# Side-chain replacements in a minibinder against S-adenosylmethionine decarboxylase proenzyme

The target was S-adenosylmethionine decarboxylase proenzyme from Kyanoviridae.

Target sequence: MGKHYLLDLYGCEFEVLDNLEFLLQLLVDSALLCGATILNKCYHKFEPQGVTIILLLAESHISIHTVPEKGEAYVDVYTCSIVDPEISCLKIIDEIKPSRHNLRLFDR

Starting binder sequence: NEKEKYEKELEKLMEKFKDPKNEVKEKLSSPESRKKNEKEIKFLFYLLGILNKQIIKVSEILEIMSQ

In silico complex, binder last:
Amino acid sequence: MGKHYLLDLYGCEFEVLDNLEFLLQLLVDSALLCGATILNKCYHKFEPQGVTIILLLAESHISIHTVPEKGEAYVDVYTCSIVDPEISCLKIIDEIKPSRHNLRLFDR
Amino acid sequence: NEKEKYEKELEKLMEKFKDPKNEVKEKLSSPESRKKNEKEIKFLFYLLGILNKQIIKVSEILEIMSQ
């Protein structure tokens, strides 16, 4: 029923991964692009670096955890809806501009 | 005429981007390809947004009709 996409990003710029405002807007835009309804947002900017964002969507979620010092980010997109969450993943790849990525899909 | 030119340009775009999600996936396969295709990728996301909204609307209509 549900689809769970796991997106791993590598070789990202430190400043991109440490920018809460950019990443929050990106996740919001990515969720809206695939027709999701955003119910709530939870986020935190860590010291000395790092960002975590979780968006609560109707019957789904999207999250990102960044490790700016390694140039890495880890994205979860889970949905039970007919919305195609792969589009959100592709938007995130385009905007974060990693040198390499890995995208896995699991049916749940 | 301008109407005919518009229609021909639209037909070219429709032919070129008949599978816009796959086109984005291919263009995002490397940093070089992403940079080379920046404008096309922007357009493809715009098109995907429109198409996805239409799919959702159709699904909602079909659900109502099944009641």
């Amino acid at each position: 029923m549900g689809k769970h996409y796991l997106l791993d990003l590598y070789g990202c710029e430190f400043e991109v991964l440490d920018n809460l405002e950019f990443l929050l807007q990106l996740l919001v835009d990515s969720a809206l692009l695939c027709g999701a309804t955003i119910l709530n947002k939870c986020y935190h900017k860590f010291e000395p670096q790092g960002v975590t964002i979780i968006l609560l969507l109707a019957e789904s979620h999207i999250s990102i955890h960044t490790v700016p010092e390694k140039g890495e980010a880890y994205v979860d997109v889970y949905t039970c809806s007919i919305v195609d969450p792969e589009i959100s993943c592709l938007k995130i790849i385009d905007e974060i501009k990693p040198s390499r990525h890995n995208l896995r899909l699991f049916d749940r | 005429n301008e109407k005919e030119k518009y229609e021909k340009e639209l037909e070219k775009l429709m032919e070129k981007f008949k599978d816009p999600k796959n086109e984005v996936k291919e263009k995002l396969s490397s940093p070089e390809s992403r940079k080379k295709n920046e404008k096309e990728i922007k357009f493809l996301f715009y098109l995907l947004g429109i198409l996805n909204k239409q799919i959702i609307k159709v699904s909602e209509i079909l659900e109502i009709m099944s009641q």

All structures were modelled, and their effects on binding were computed rather than measured.

## 1. I56Y

Replacing binder I56 with tyrosine left predicted binding about the same. The isoleucine, on the binder's second helix, had only grazed target C34, G35, I82 and V83, and the tyrosine found no lasting partner. Binder K21 added contacts with target D84 and I87. With so little held at position 56, there was probably little to lose. The starting design remained the running best.

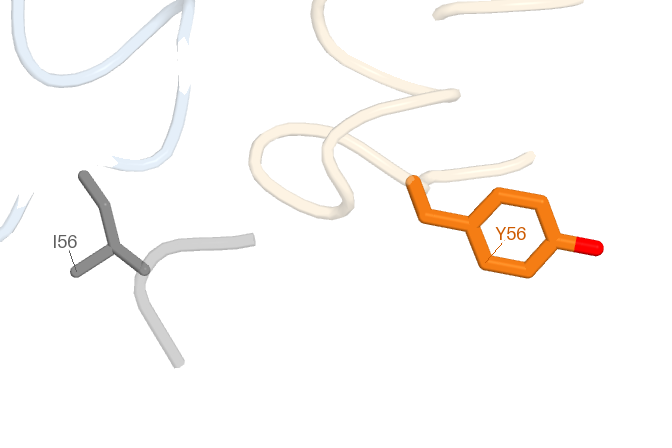
I56Y, with the old binder overlaid on the new pose, the old side chain gray and the new one orange; target residues, blue in the close-ups, are too distant to appear here. These views use one predicted model apiece and draw its polar contacts as dashes; only those that persist from model to model count as bonds in the text.

## 2. V24A and L48I

Together, V24A and L48I were predicted to impair binding severely. Binder V24, on the first helix, had rested against target L90, and binder L48, on the second, against target I87. The candidate could not be placed reliably on the target. Shortening one hydrophobic side chain and moving the branch point of the other may have spoiled the fit, though their effects could not be separated.

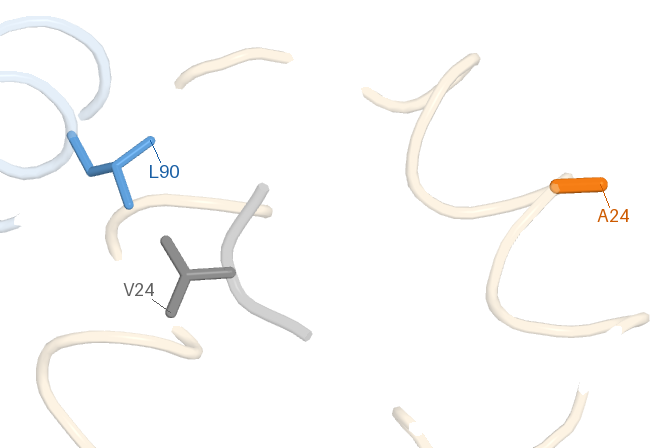
V24A near target L90, with the variant overlaid on the earlier design's pose.

## 3. K21R

With K21R, predicted binding was much stronger. The lysine, on the binder's first helix, had formed salt bridges with target D84 and E86, whereas arginine paired with E86 alone. Elsewhere, binder F45 reached target I87, and binder N52 gained a hydrogen bond to the backbone of target L33. Arginine's broad guanidinium group suits a carboxylate and may have seated the binder better, although the contacts did not fully explain so large a gain. This candidate became the running best.

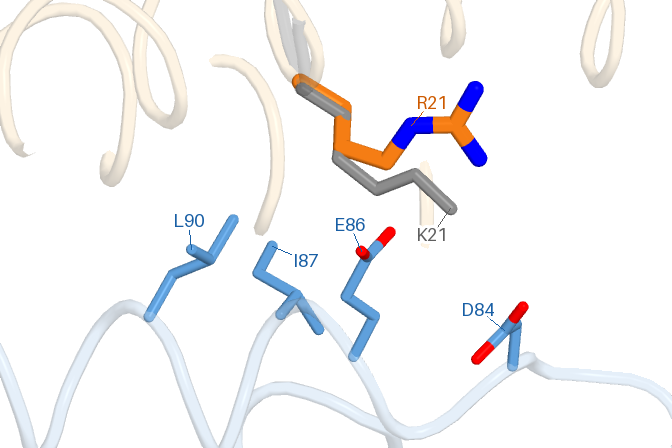
K21R with target D84, E86, I87 and L90.

## 4. R34P and I56V

Computed binding went down sharply with R34P and I56V. Binder R34 had lain against target D94 and K97 and hydrogen-bonded to the backbone of target P98, while proline kept no stable contact. Valine only brushed target G35 and V83, where binder I56 had been resting. The salt bridge from binder R21 to target E86 also disappeared, as did the contact of binder P31 with target S99. Proline cannot donate a hydrogen bond and may distort a helix, making it the likelier cause, but it was not tested alone.

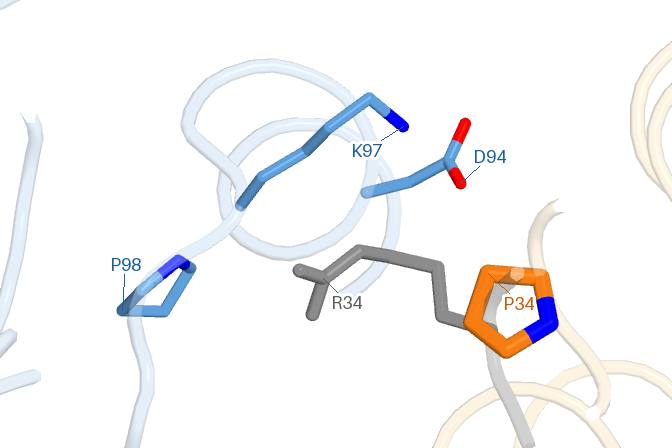
R34P with target D94, K97 and P98.

## 5. L28H and F45A

The calculation strongly disfavored the candidate carrying L28H and F45A. Binder L28 had covered target L90, I93 and D94, and binder F45 had spanned target L33, I87, L90, K91 and D94. No dependable binding geometry emerged after the replacements. A polar ring at one position and a mere methyl group at the other probably stripped away much of the hydrophobic center of the interface.

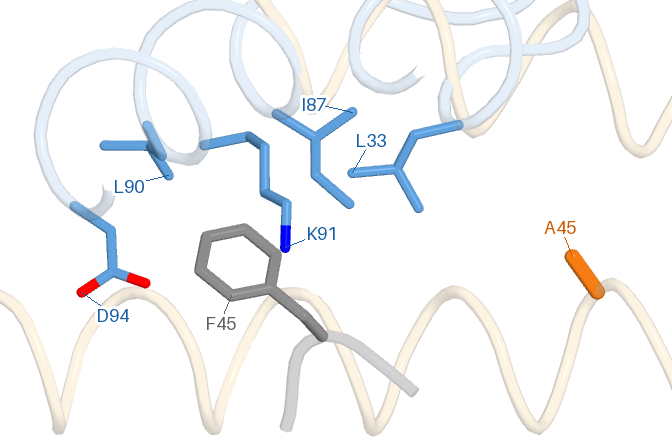
F45A near target L33, I87, L90, K91 and D94, with the variant overlaid on the earlier design's pose.

## 6. L28R

On its own, L28R was predicted to make the binder bind far more weakly, and its placement became uncertain. Arginine might in principle have paired with target D94, but the leucine had also lain against the nonpolar target L90 and I93. A long, charged side chain apparently could not substitute for that compact hydrophobic fit.

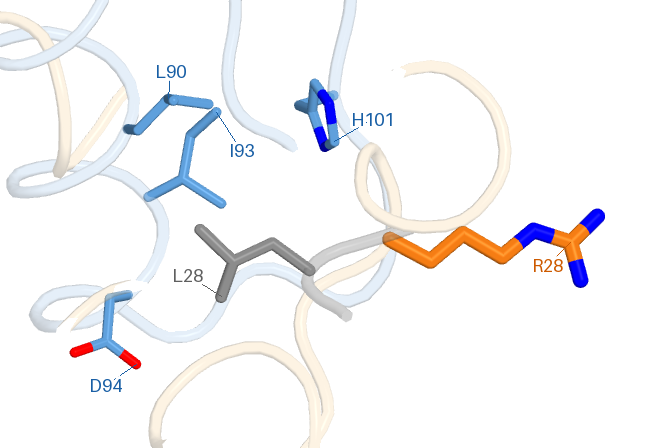
L28R near target L90, I93, D94 and H101, with the variant overlaid on the earlier design's pose.

## 7. K25R and F45Y

Combining K25R with F45Y made predicted binding much weaker. Binder R25 kept the lysine's salt bridge to target E86 and its contact with target L90. Binder Y45 stayed against target I87, K91 and D94, but exchanged the phenylalanine's packing with target L33 and L90 for hydrogen bonds to the backbone of L90 and K91. The larger rearrangement at position 45 suggested that a hydroxyl group fitted poorly in this largely nonpolar site.

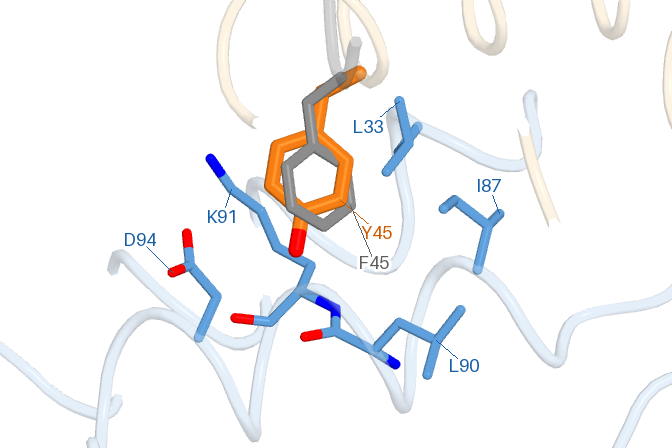
F45Y with target L33, I87, L90, K91 and D94.

## 8. E11K and I56L

The pair E11K and I56L made little difference to computed binding. Binder position 11 had no sustained contact with the target in either charge state. Leucine at 56 lay against target G35 and V83, as isoleucine had, although binder F45 lost touch with target I87. These target loop residues seemed to accept either hydrophobic shape. The running best still carried only K21R.

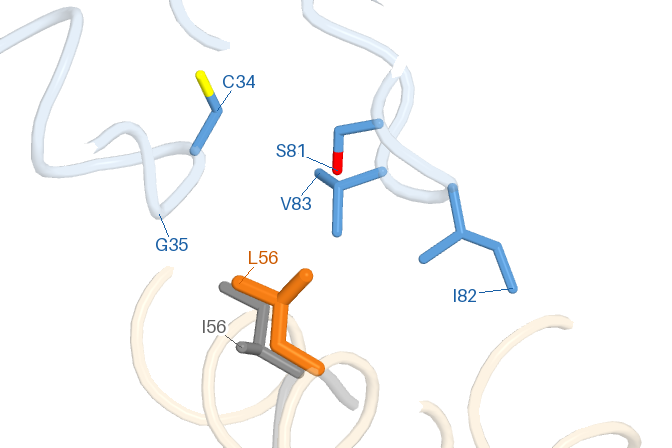
I56L with target C34, G35, S81, I82 and V83.

## 9. L28M

The replacement L28M was predicted to impair binding. Methionine met the same target residues as leucine, L90, I93 and D94, but the surrounding interface loosened. Binder R21 lost its salt bridge to target E86, binder V24 left target L90, and binder P31 left target S99. Hydrophobicity alone therefore seemed insufficient, and leucine's branched shape may have helped position its neighbors.

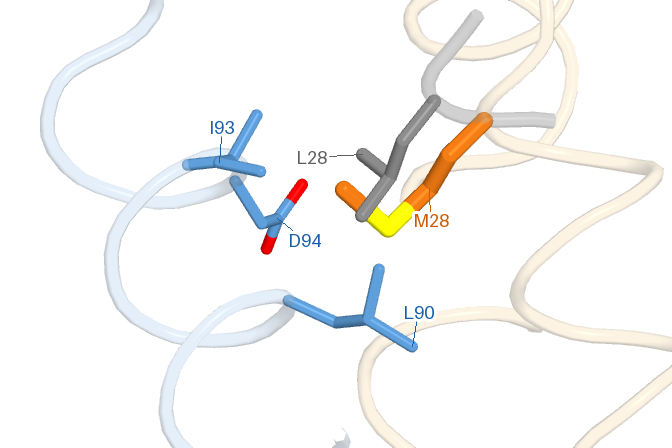
L28M with target L90, I93 and D94.

## 10. F17M and I41K

Computed binding fell when F17M was paired with I41K. Binder F17 had contacted target I87, whereas methionine lay against target D84. Binder I41 had scarcely reached target D94, and lysine formed a salt bridge with it while also approaching the positive target K97.

Binder R21 gained a salt bridge to target D84, but binder E38 came close to the like-charged target D94. Binder F45 lost target I87, and binder N52 lost its hydrogen bond to target L33. The new ion pairs apparently did not repay the lost contacts and added repulsion.

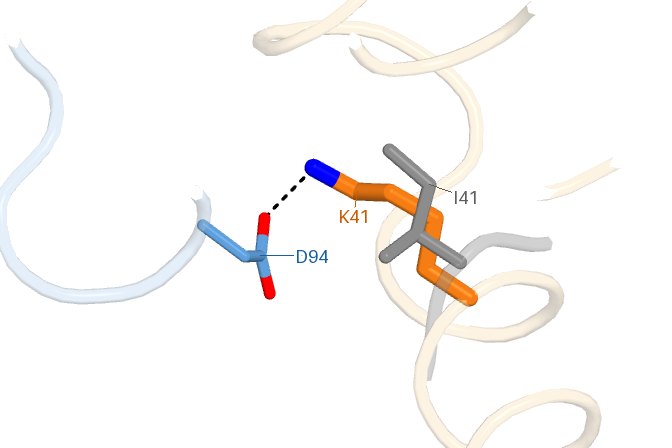
I41K with target D94.

## 11. R34K and L48F

The candidate with R34K and L48F was predicted to bind much more weakly, and it had no trustworthy pose. Lysine retained the charge of binder R34 but lacked its guanidinium group, which may have mattered for the hydrogen bond to the backbone of target P98. Phenylalanine added bulk where binder L48 had met target I87. Either could have caused the loss.

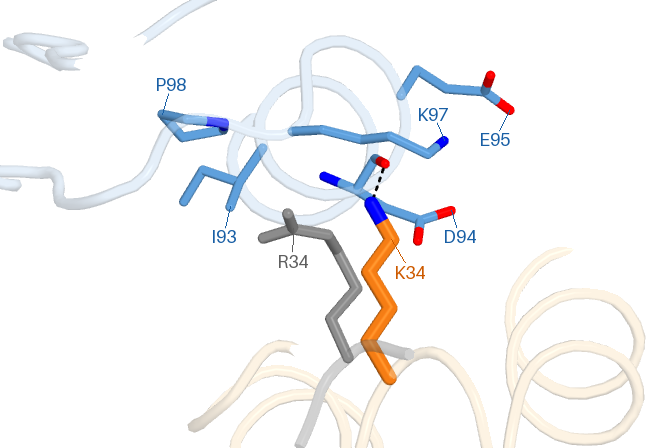
R34K with target I93, D94, E95, K97 and P98.

## 12. L28Y

Predicted binding was far weaker with L28Y alone. Leucine's contacts with target L90, I93 and D94 gave way to a complex that could not be modelled with confidence. The large, rigid ring was probably a poor match for this stretch of target helix, in keeping with the preference for leucine over arginine and methionine.

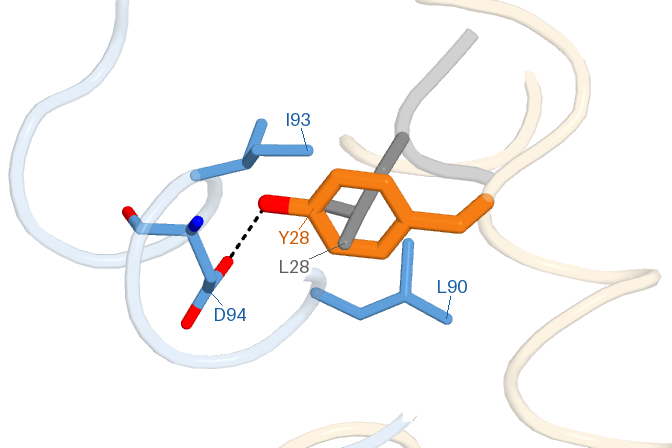
L28Y with target L90, I93 and D94.

## 13. L28Y and L48V

Introducing L28Y together with L48V was heavily disfavored by the calculation, again without a reliable pose. Valine shortened the binder side chain that had reached target I87. Since tyrosine at 28 had been enough to produce such a loss, this candidate showed only that valine did not rescue it.

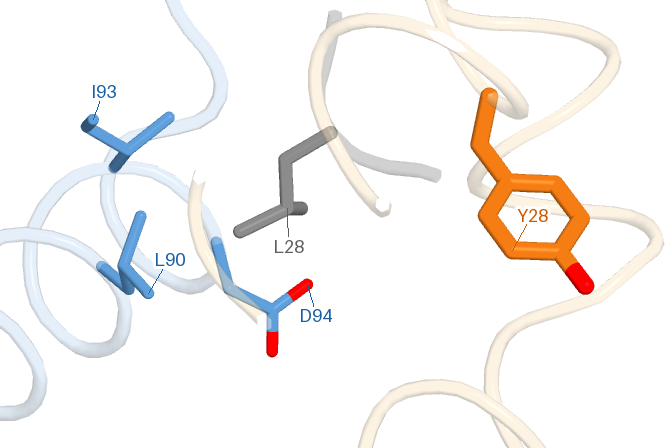
L28Y near target L90, I93 and D94, with the variant overlaid on the earlier design's pose.

## 14. R21L and F45Y

With R21L and F45Y, computed binding dropped steeply. Leucine at binder position 21 touched target I87 but could not maintain the salt bridge to target E86. Binder Y45 hydrogen-bonded to target D94 and no longer lay against target L90. Binder M14 gained target I82, while binder L28 lost target I93 and binder P31 lost target S99. Both candidates containing Y45 had traded its packing with L90 for hydrogen bonding, although here the missing charge could also have been responsible.

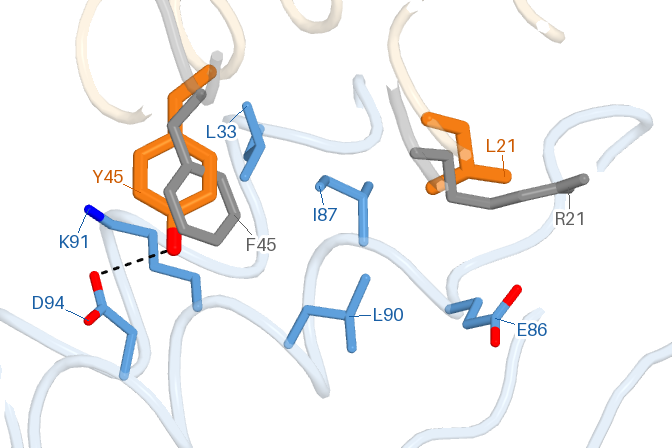
F45Y and R21L with target L33, E86, I87, L90, K91 and D94.

## 15. K12E and K25R

The replacements K12E and K25R were predicted to improve binding. Binder position 12 made no lasting target contact before or after. Binder R25 preserved the salt bridge to target E86 and the contact with target L90, and binder M14 now reached target I82. These modest changes did not establish which replacement helped, but they strengthened the inference that F45Y had caused the loss in candidate 7. Both were carried forward in the new running best.

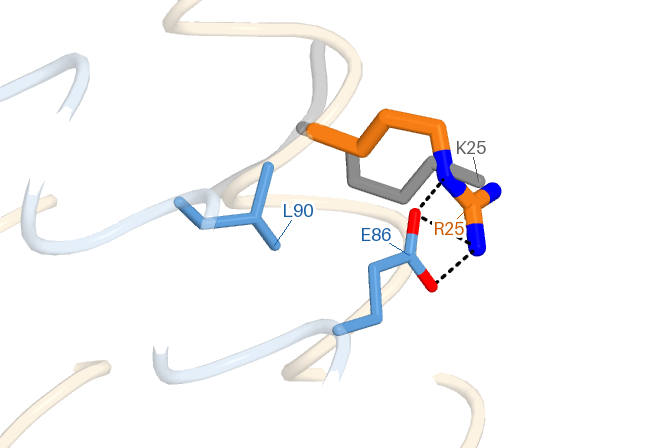
K25R with target E86 and L90.

## 16. M14Q and S59A

Predicted binding was essentially unchanged by M14Q and S59A. Glutamine only skimmed target I82, which binder M14 had contacted, while alanine retained the contact of binder S59 with the same residue. This edge of the interface appeared tolerant, although opposing effects could have cancelled. Neither replacement was kept.

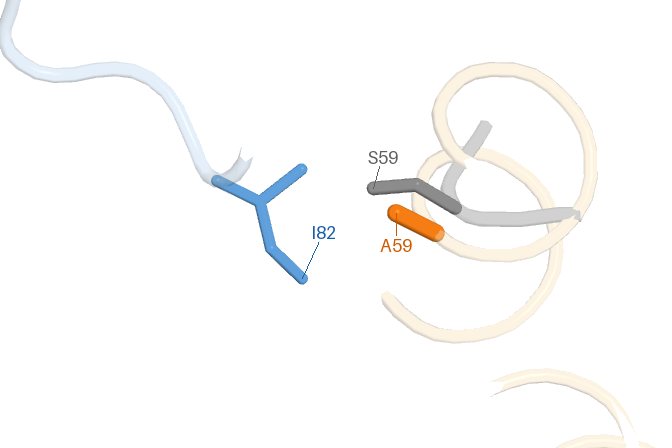
S59A with target I82.

## 17. S33L and N52S

Computed binding went up with S33L and N52S. Binder position 33 stayed out of regular contact with the target. Serine at 52 kept both the asparagine's hydrogen bond to the backbone of target L33 and its contact with target V83. Binder F17 and I55 also reached target V83, and binder R21 reached target I87. The smaller side chain may have let the helices settle closer, though leucine at 33 could have contributed by stabilizing the binder's second helix. This candidate became the running best.

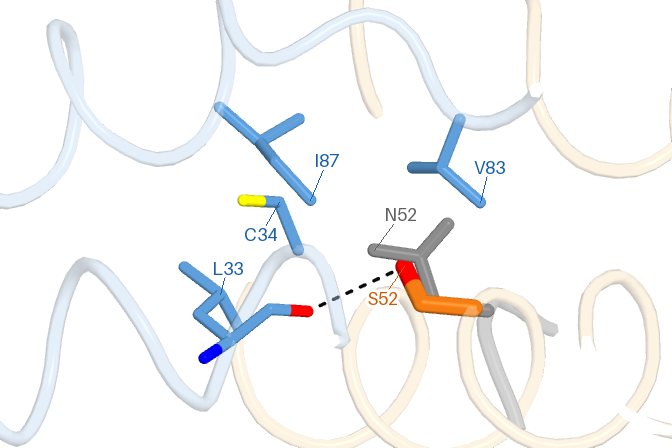
N52S with target L33, C34, V83 and I87.

## 18. S52N and I56Q

Making S52N and I56Q together weakened predicted binding. Binder N52 hydrogen-bonded to the backbone of target L33 and C34, and binder Q56 to that of target G35. Both positions, however, gave up their contact with target V83, and binder R21 lost target I87. Once more, added hydrogen bonds seemed not to compensate for lost nonpolar contact. The running best was retained.

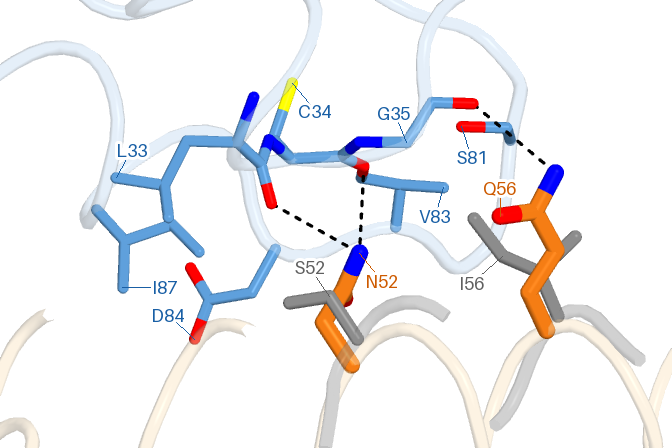
S52N and I56Q with target L33, C34, G35, S81, V83, D84 and I87.

## What the predictions favor

The best design overall was candidate 17, which carried K12E, K21R, K25R, S33L and N52S. Its interface was modelled with confidence, and it was predicted to bind much more tightly than the starting design.

Final binder sequence: NEKEKYEKELEELMEKFKDPRNEVREKLSSPELRKKNEKEIKFLFYLLGILSKQIIKVSEILEIMSQ

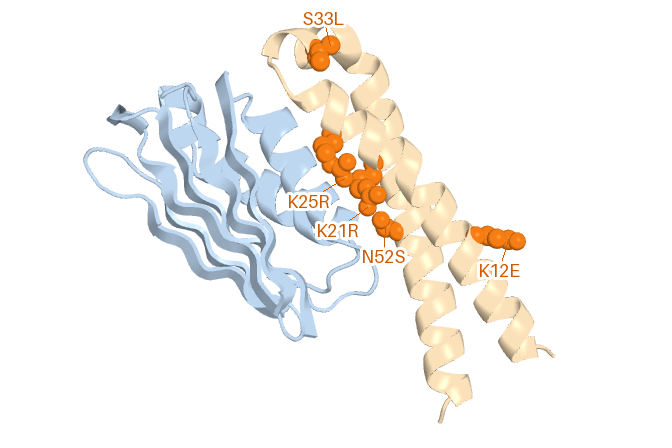
The whole final complex, with the target pale blue, the binder pale orange and the side chains that differ from the start shown as orange spheres.

The predictions favored a closely fitted hydrophobic center over the target helix bearing I87, L90 and I93. Leucine at binder position 28 outperformed every alternative tried. Keeping binder F45, V24 and L48 also looked prudent, although these were changed only in combinations.

Around that center, the calculation favored arginines at binder positions 21 and 25 facing target E86, with the clearest evidence at 21. It also favored candidates that kept binder R34 beside the backbone of target P98. Near target V83, the preferred arrangement was a small hydrogen-bond donor at binder position 52, surrounded by the nonpolar F17, I55 and I56. Position 56 tolerated some variation, as did binder positions 14 and 59 beside target I82.

The computed results argued against charge, extra bulk or a more flexible chain at binder position 28 and, less directly, against a hydroxyl at 45 or proline at 34. Candidates that gained hydrogen bonds or salt bridges at the expense of hydrophobic packing were repeatedly predicted to bind more weakly.